User: The target is a transcriptional regulator from Candidatus Cloacimonadota, possibly a single domain of it.

Target sequence: MPRIWRKRQERYRLEGQRCKSCGKPIFPKRLVCPYCGGRELEDELMPDTGKIITYTTVYVGPKFMLLETPYIIAVVELENGVRITTQLVDVAPEEVAIGKKVNIVFRKLQEEGKTGVIAYGYKAQLV

Starting nanobody, numbered sequentially rather than by an antibody scheme: EVQLVESGGGLVQAGGSLRLSCAASGSIFIWGEIGWYRQAPGKQRVVVASIILADFIEYSNSVKGRFTISRDNAKNTVYLQMNSLKPEDTAVYYCWLSFLNILQYWGQGTQVTVSS

Modelled complex:
């Protein structure tokens, strides 16, 4: 990625919600609260830092994923308690441990051939 | 490309038990989040229980202590053991699979009816 692309990626944010009925934070955005079924949801920006609460190494992944194996998938608990599952990137396997701090980044996931459509998603890096 | 097939629903008296099964196609089962939602009559679909990355398990408060989620990796199957069933557990139960928030799959649902 060019340097300009990296700086633009730093501007992406985790846009989520908070349920007005049960008060729980929600990510990603939904039409209804998955916890209580409430429909009154306020937009709320999720923290982009958190910690690893569990992880695994994937040696044989789904064939439609373009990720080179092995890769590391982690459950990250954000500072507001929201838990997300994402790939850890730019990390040596021996550096990964439960409790390590991470920040969320956006990365290119895949590129659609002639259409040129680029899929982006969030991933995590050690701080 | 991924199919989720639920089974094990039915009619049961209050206080009884049922075991739901969800067979997932392929080998992507262990890399994602898999679990159960339910939709009671006239209500919205809400989470019941989930397993993330082999061993991270969550339950809704309404079922904690009564329901147990488990899985058999060799069969790519997740189970929901439902004990001490109550009439308010009456719902269509949906198996659900998500991989990295990129791919999401739903089963067609299985009806659970708990009579008083």
């Amino acid at each position: 990625m060019p340097r300009i692309w990296r700086k633009r990626q730093e501007r992406y944010r985790l846009e989520g919600q908070r349920c007005k009925s049960c008060g729980k934070p929600i990510f990603p955005k939904r039409l209804v609260c998955p916890y209580c079924g409430g429909r009154e949801l306020e937009d709320e920006l999720m923290p982009d830092t958190g910690k690893i609460i569990t992880y695994t190494t994937v040696y044989v992944g789904p064939k439609f994923m373009l990720l080179e194996t092995p890769y590391i998938i982690a459950v990250v608990e954000l500072e507001n308690g929201v838990r997300i599952t994402t790939q850890l990137v730019d990390v040596a396997p021996e550096e990964v441990a439960i409790g390590k701090k991470v920040n969320i980044v956006f990365r290119k996931l895949q590129e659609e051939g002639k259409t040129g459509v680029i899929a982006y998603g969030y991933k995590a890096q050690l701080v | 490309e991924v199919q989720l097939v639920e089974s094990g629903g039915g009619l049961v008296q209050a206080g009884g038990s049922l075991r739901l099964s969800c067979a997932a196609s392929g080998s992507i089962f262990i890399w994602g989040e898999i679990g159960w939602y339910r939709q009671a009559p006239g209500k919205q679909r809400v989470v019941v229980a989930s397993i993330i990355l082999a061993d991270f398990i969550e339950y809704s408060n309404s079922v904690k202590g009564r329901f147990t989620i488990s899985r058999d990796n060799a069969k790519n199957t997740v189970y929901l053991q439902m004990n001490s069933l109550k009439p308010e557990d009456t719902a269509v139960y949906y198996c659900w699979l998500s991989f990295l928030n990129i791919l999401q799959y739903w089963g067609q649902g299985t009806q659970v009816t708990v009579s008083s």

Model: All structures and binding effects here are predictions and may be mistaken.

User: Is any binding penalty predicted from changing the nanobody's phenylalanine 56 to arginine?

Model: Yes, a large one. In CDR2, Phe56 rests against the target's Ile53 and Arg83, whereas the arginine candidate cannot be placed reliably. Losing a hydrophobic ring and bringing positive charge near Arg83 are plausible causes.

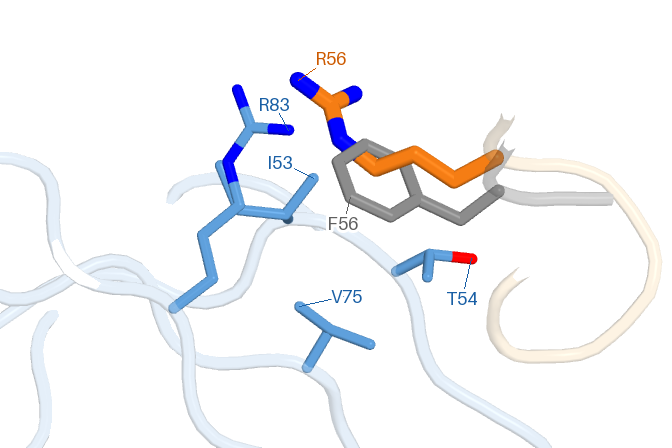
Phenylalanine 56 to arginine near the target's Ile53 and Arg83, with the old side chain gray, the new one orange and target residues blue. The close-ups each come from a single predicted structure, whose polar contacts are dashed; the description keeps to bonds found in a majority of the models.

User: Take tryptophan 31 to tyrosine with leucine 53 to glutamate. Is the predicted binding stronger, weaker or unchanged?

Model: Much weaker. Trp31 in CDR1 covers the target's Val58, Val60, Gly61 and Pro62, while Leu53 in CDR2 lies against its Tyr55, Thr56, Ile73, Ala74 and Val75. No dependable binding arrangement emerges afterward. Burying glutamate on that largely nonpolar surface is probably costly, though neither substitution is tested alone.

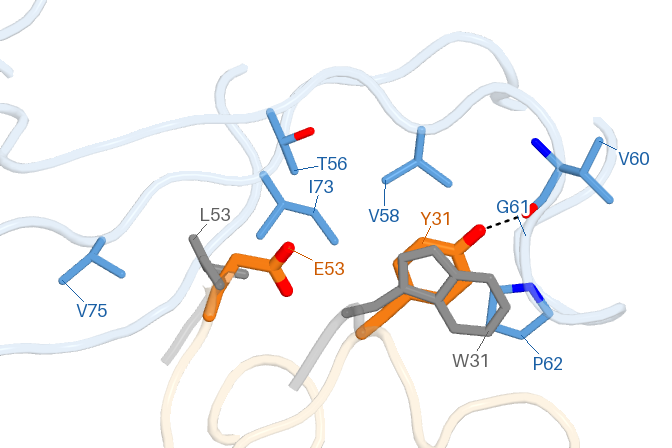
Tryptophan 31 to tyrosine and leucine 53 to glutamate, with the target's Val58, Pro62, Ile73 and Val75.

User: With leucine 100 to glycine, is the candidate expected to bind less well than the reference?

Model: Yes, less well. Leu100 in CDR3 sits on the target's Ile73, Thr85 and Thr86, and with glycine the placement becomes uncertain. Removing the side chain likely leaves a gap and loosens the loop. The starting nanobody remains the reference.

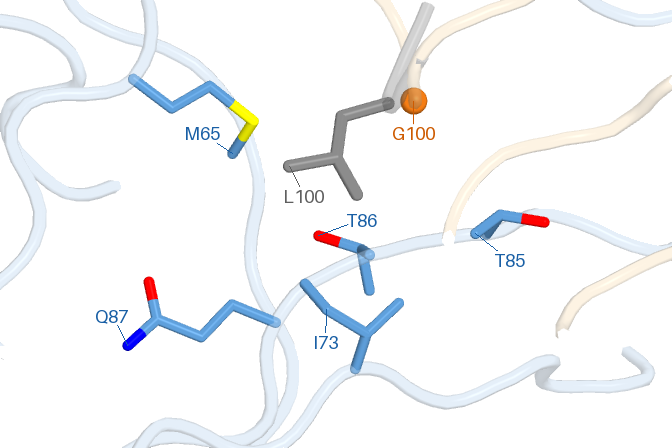
Leucine 100 to glycine beside the target's Ile73, Thr85 and Thr86.

User: Is there a predicted penalty for tryptophan 31 to threonine plus asparagine 101 to threonine?

Model: None; it's a gain, and this candidate becomes the reference. Thr31 retains only the target's Val58 from tryptophan's footprint. In CDR3, Asn101's hydrogen bond to the target's Tyr122 gives way to Thr101 touching Phe27 and Ile84 and hydrogen bonding to the Thr85 backbone. Threonine's methyl and hydroxyl seem suited to that mixed site, but the substitutions share the credit.

Elsewhere, the nanobody's Ser27 gains a hydrogen bond to the target's Gly61 backbone, while its Leu53 and Phe99 lose some packing.

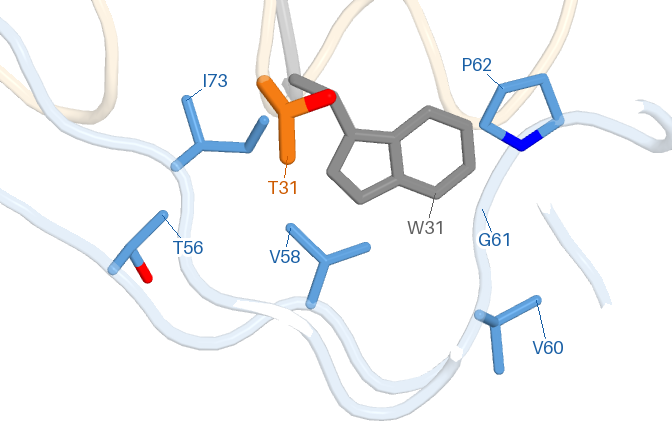
Tryptophan 31 to threonine, with the target's Val58, Val60, Gly61 and Pro62.

User: Sort glutamine 104 to glutamate by prediction: stronger binder, weaker binder or no change.

Model: Stronger binder, making it the new reference. Gln104 in CDR3 only grazes the target's Pro28 and Arg30, whereas Glu104 forms a salt bridge with Arg30. Adding a complementary charge with almost the same shape probably explains the gain.

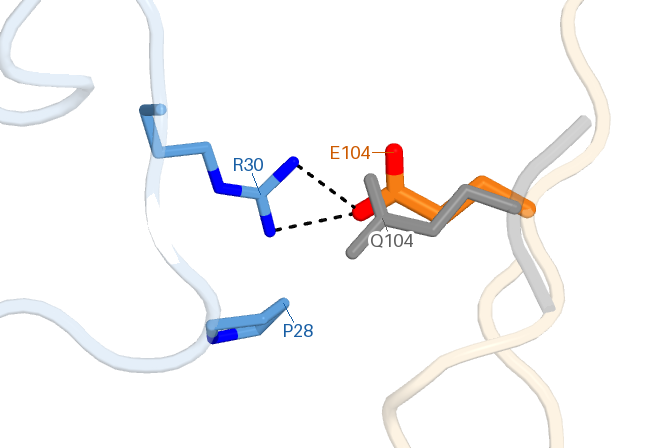
Glutamine 104 to glutamate near the target's Pro28 and Arg30.

User: Combine threonine 31 to phenylalanine, threonine 101 to asparagine and glutamate 104 to glutamine. Is modelled binding poorer than the reference's?

Model: Yes, poorer, so the reference stays. Phe31 touches the target's Val58 just as threonine does. Asn101 merely brushes its Ile84 and Thr85, giving up the Phe27 contact and backbone hydrogen bond, and Gln104 loses the Arg30 salt bridge. Those losses could explain the decline, though their separate shares are unknown.

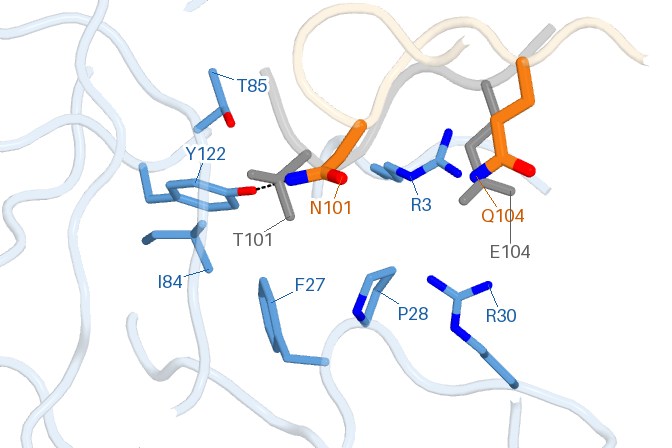
Threonine 101 to asparagine and glutamate 104 to glutamine, with the target's Phe27, Arg30, Ile84 and Thr85.

User: Does glutamate 58 to tyrosine carry a predicted binding penalty?

Model: None, and no real bonus either. This CDR2 position trades a salt bridge with the target's Arg83 for packing against its Tyr35. The two interactions appear comparable in value, and the reference keeps glutamate.

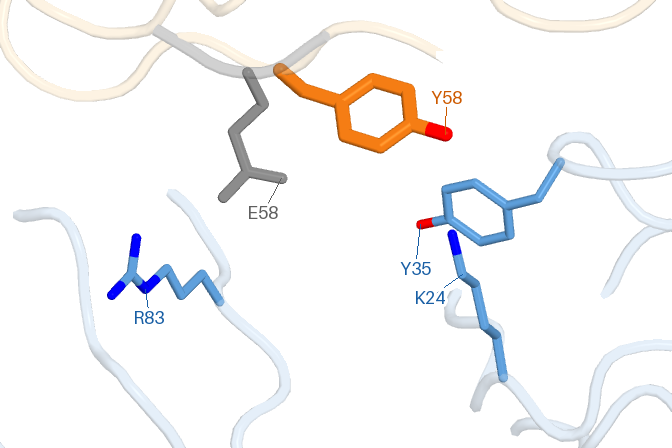
Glutamate 58 to tyrosine, with the target's Lys24, Tyr35 and Arg83.

User: Group glycine 32 to serine, isoleucine 34 to valine and glutamate 58 to tyrosine. Stronger, weaker or unchanged in the prediction?

Model: Stronger, and all three enter the reference. Tyr58 again exchanges the target's Arg83 for Tyr35. CDR1 positions 32 and 34 have no lasting target contact before or after, but nearby Thr31 now reaches the target's Ile73. Since tyrosine alone is neutral, the CDR1 substitutions may help by adjusting the loop, perhaps in concert with it.

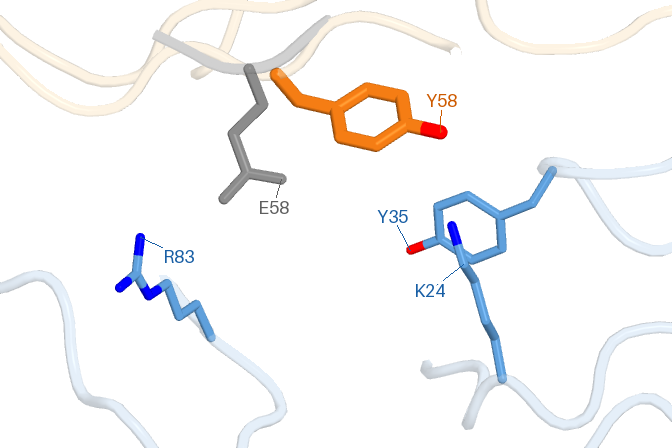
Glutamate 58 to tyrosine in this combined candidate, near the target's Tyr35 and Arg83.

User: Is the leucine 103 to tyrosine candidate expected to bind less well than the reference?

Model: No, about as well. Leu103 in CDR3 skims the target's Phe64, while tyrosine settles against both Phe64 and Leu109. The added contact brings no clear predicted benefit, so leucine stays.

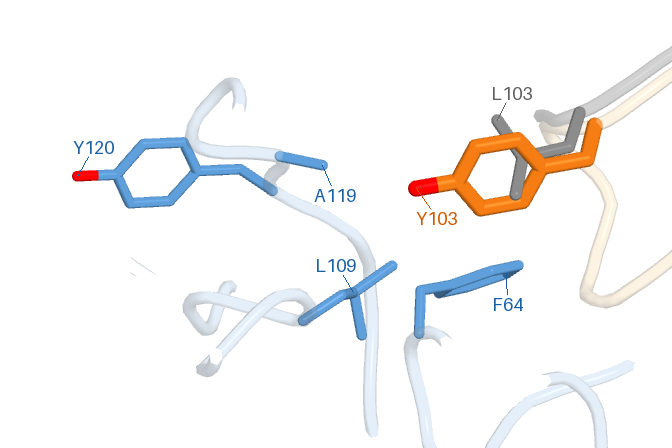
Leucine 103 to tyrosine beside the target's Phe64 and Leu109.

User: Any predicted cost from alanine 54 to glycine?

Model: None; it's an improvement, and Gly54 joins the reference. Ala54 in CDR2 has no persistent target contact, and glycine only just meets the target's Thr54. That hardly explains the gain, although glycine might let the loop turn more comfortably.

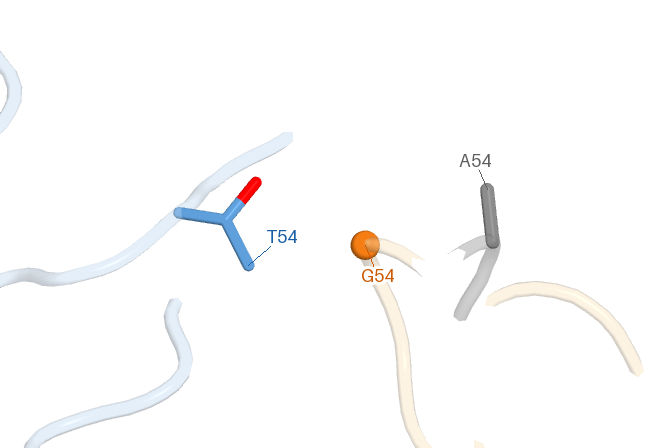
Alanine 54 to glycine near the target's Thr54.

User: Where does the prediction put isoleucine 30 to serine: stronger, weaker or no change?

Model: Essentially no change. Neither residue at this CDR1 position engages the target steadily, which may be why a small polar side chain serves as well as a hydrophobic one. The reference keeps Ile30.

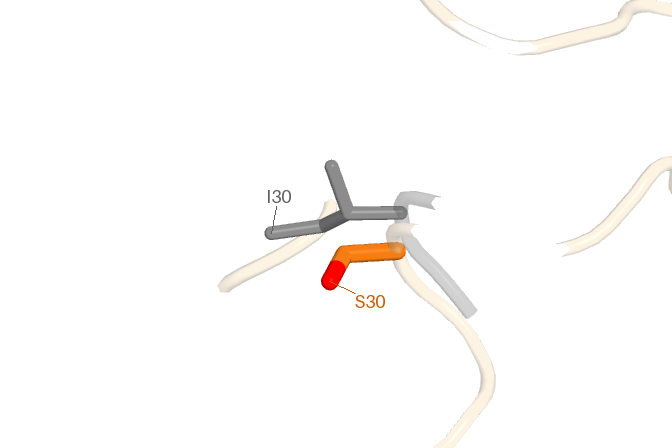
Isoleucine 30 to serine, with no target residue close enough to draw.

User: Does serine 98 to leucine leave predicted binding below the reference's?

Model: No, about level. This CDR3 position makes no regular target contact with either side chain, so the extra hydrophobic bulk apparently finds nothing to grip. Ser98 stays.

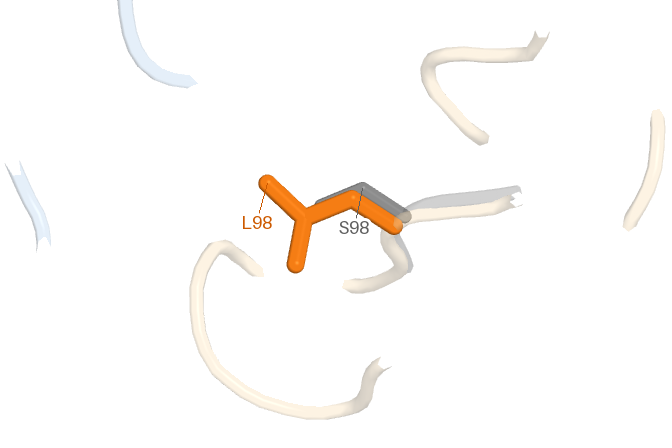
Serine 98 to leucine, with no target residue within drawing range.

User: Is a penalty predicted for glycine 54 to aspartate, tyrosine 58 to isoleucine and glutamate 104 to aspartate together?

Model: Yes, a heavy one, and none is kept. Asp54 loses glycine's faint contact with the target's Thr54, Ile58 loses its Tyr35, and the nanobody's Leu53 slips off its Tyr55. Asp104 still forms the salt bridge with the target's Arg30. This suggests trouble in CDR2, but no substitution is isolated.

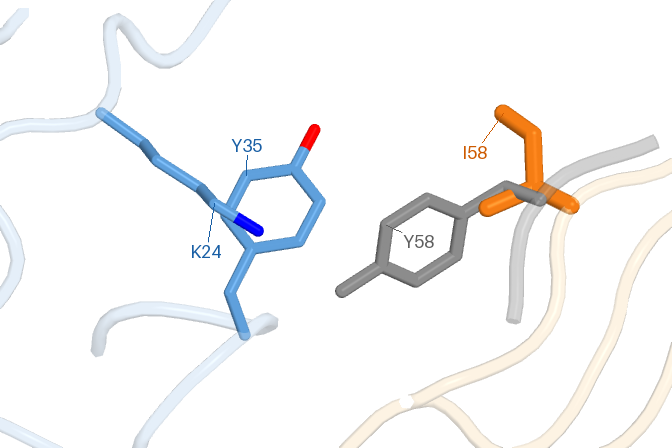
Tyrosine 58 to isoleucine near the target's Lys24 and Tyr35.

User: Which predicted bin fits isoleucine 57 to threonine: stronger, weaker or unchanged?

Model: Roughly unchanged, so Ile57 stays. Neither side chain at this CDR2 position holds a target contact. The nanobody's Tyr58 gains a hydrogen bond to the target's Lys24, and its Ile28 reaches the target's Phe64, without an evident payoff.

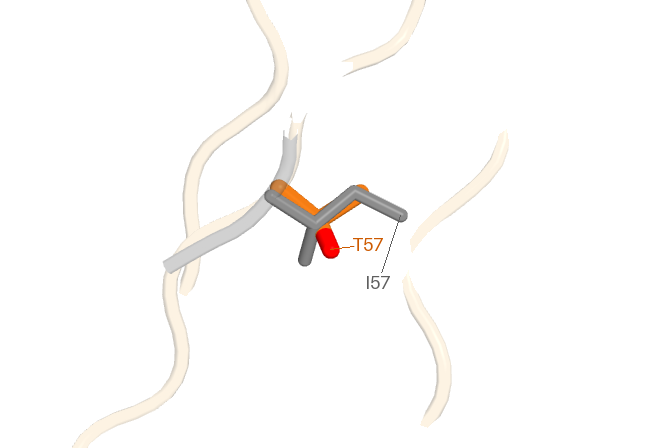
Isoleucine 57 to threonine, with no target residue near enough to show.

User: Is the isoleucine 102 to valine candidate predicted to bind less well than the reference?

Model: No, about equally, and the reference keeps isoleucine. Ile102 in CDR3 touches the target's Leu109 and Tyr122, while the shorter valine retains only Tyr122. The Leu109 contact therefore seems dispensable.

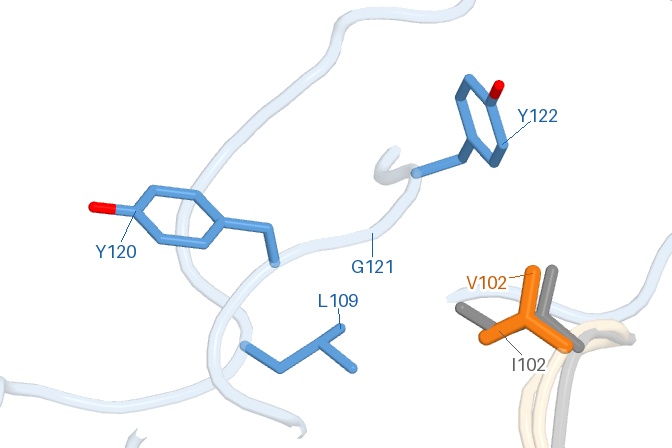
Isoleucine 102 to valine, with the target's Leu109 and Tyr122.

User: Which design is best overall?

Model: The reference carrying Thr31, Ser32, Val34, Gly54, Tyr58, Thr101 and Glu104. It is predicted to bind far better than the starting nanobody, with a confidently modelled interface.

Final sequence: EVQLVESGGGLVQAGGSLRLSCAASGSIFITSEVGWYRQAPGKQRVVVASIILGDFIYYSNSVKGRFTISRDNAKNTVYLQMNSLKPEDTAVYYCWLSFLTILEYWGQGTQVTVSS

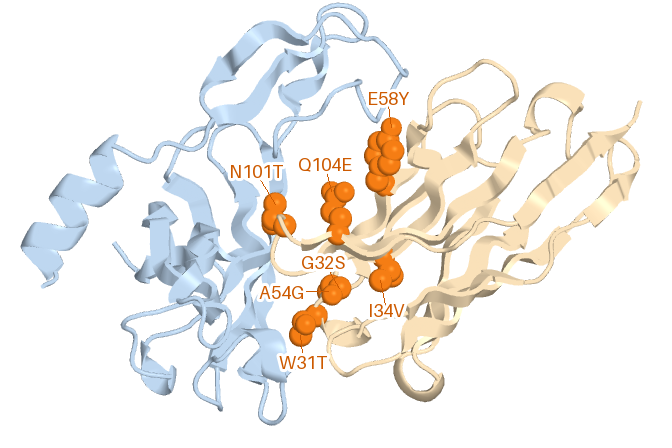
The final complex, with the target pale blue, the nanobody pale orange and side chains differing from the start as orange spheres.

User: What does this target want from a binder?

Model: The predictions favor hydrophobic coverage of its strands, supported by well-placed polar partners. In CDR2, that means Leu53 on the target's Thr54, Tyr55, Thr56 and Val75, and Phe56 on its Ile53 and Thr54. Glycine is favored at nanobody position 54, and position 58 accepts tyrosine against the target's Tyr35 or glutamate against its Arg83.

In CDR3, they favor Leu100 against the target's Thr86, Thr101 bonding to its Thr85 backbone, and glutamate at 104 facing its Arg30. Nanobody position 102 accepts isoleucine or valine against the target's Tyr122, and a small threonine suffices at 31.

Other contacts go untested by substitution. The nanobody's Ile28 and Phe99 meet the target's Pro62, and its framework residues Tyr37, Gln44, Val46 and Val47 line the target loop around Pro34, with a backbone hydrogen bond from Val47.

The predictions argue against arginine at nanobody position 56 and glycine at 100. Less certainly, because they appear only in combinations, they disfavor acidic residues at 53 or 54 and isoleucine at 58. Extra bulk at 98 or 103 offers no clear predicted advantage.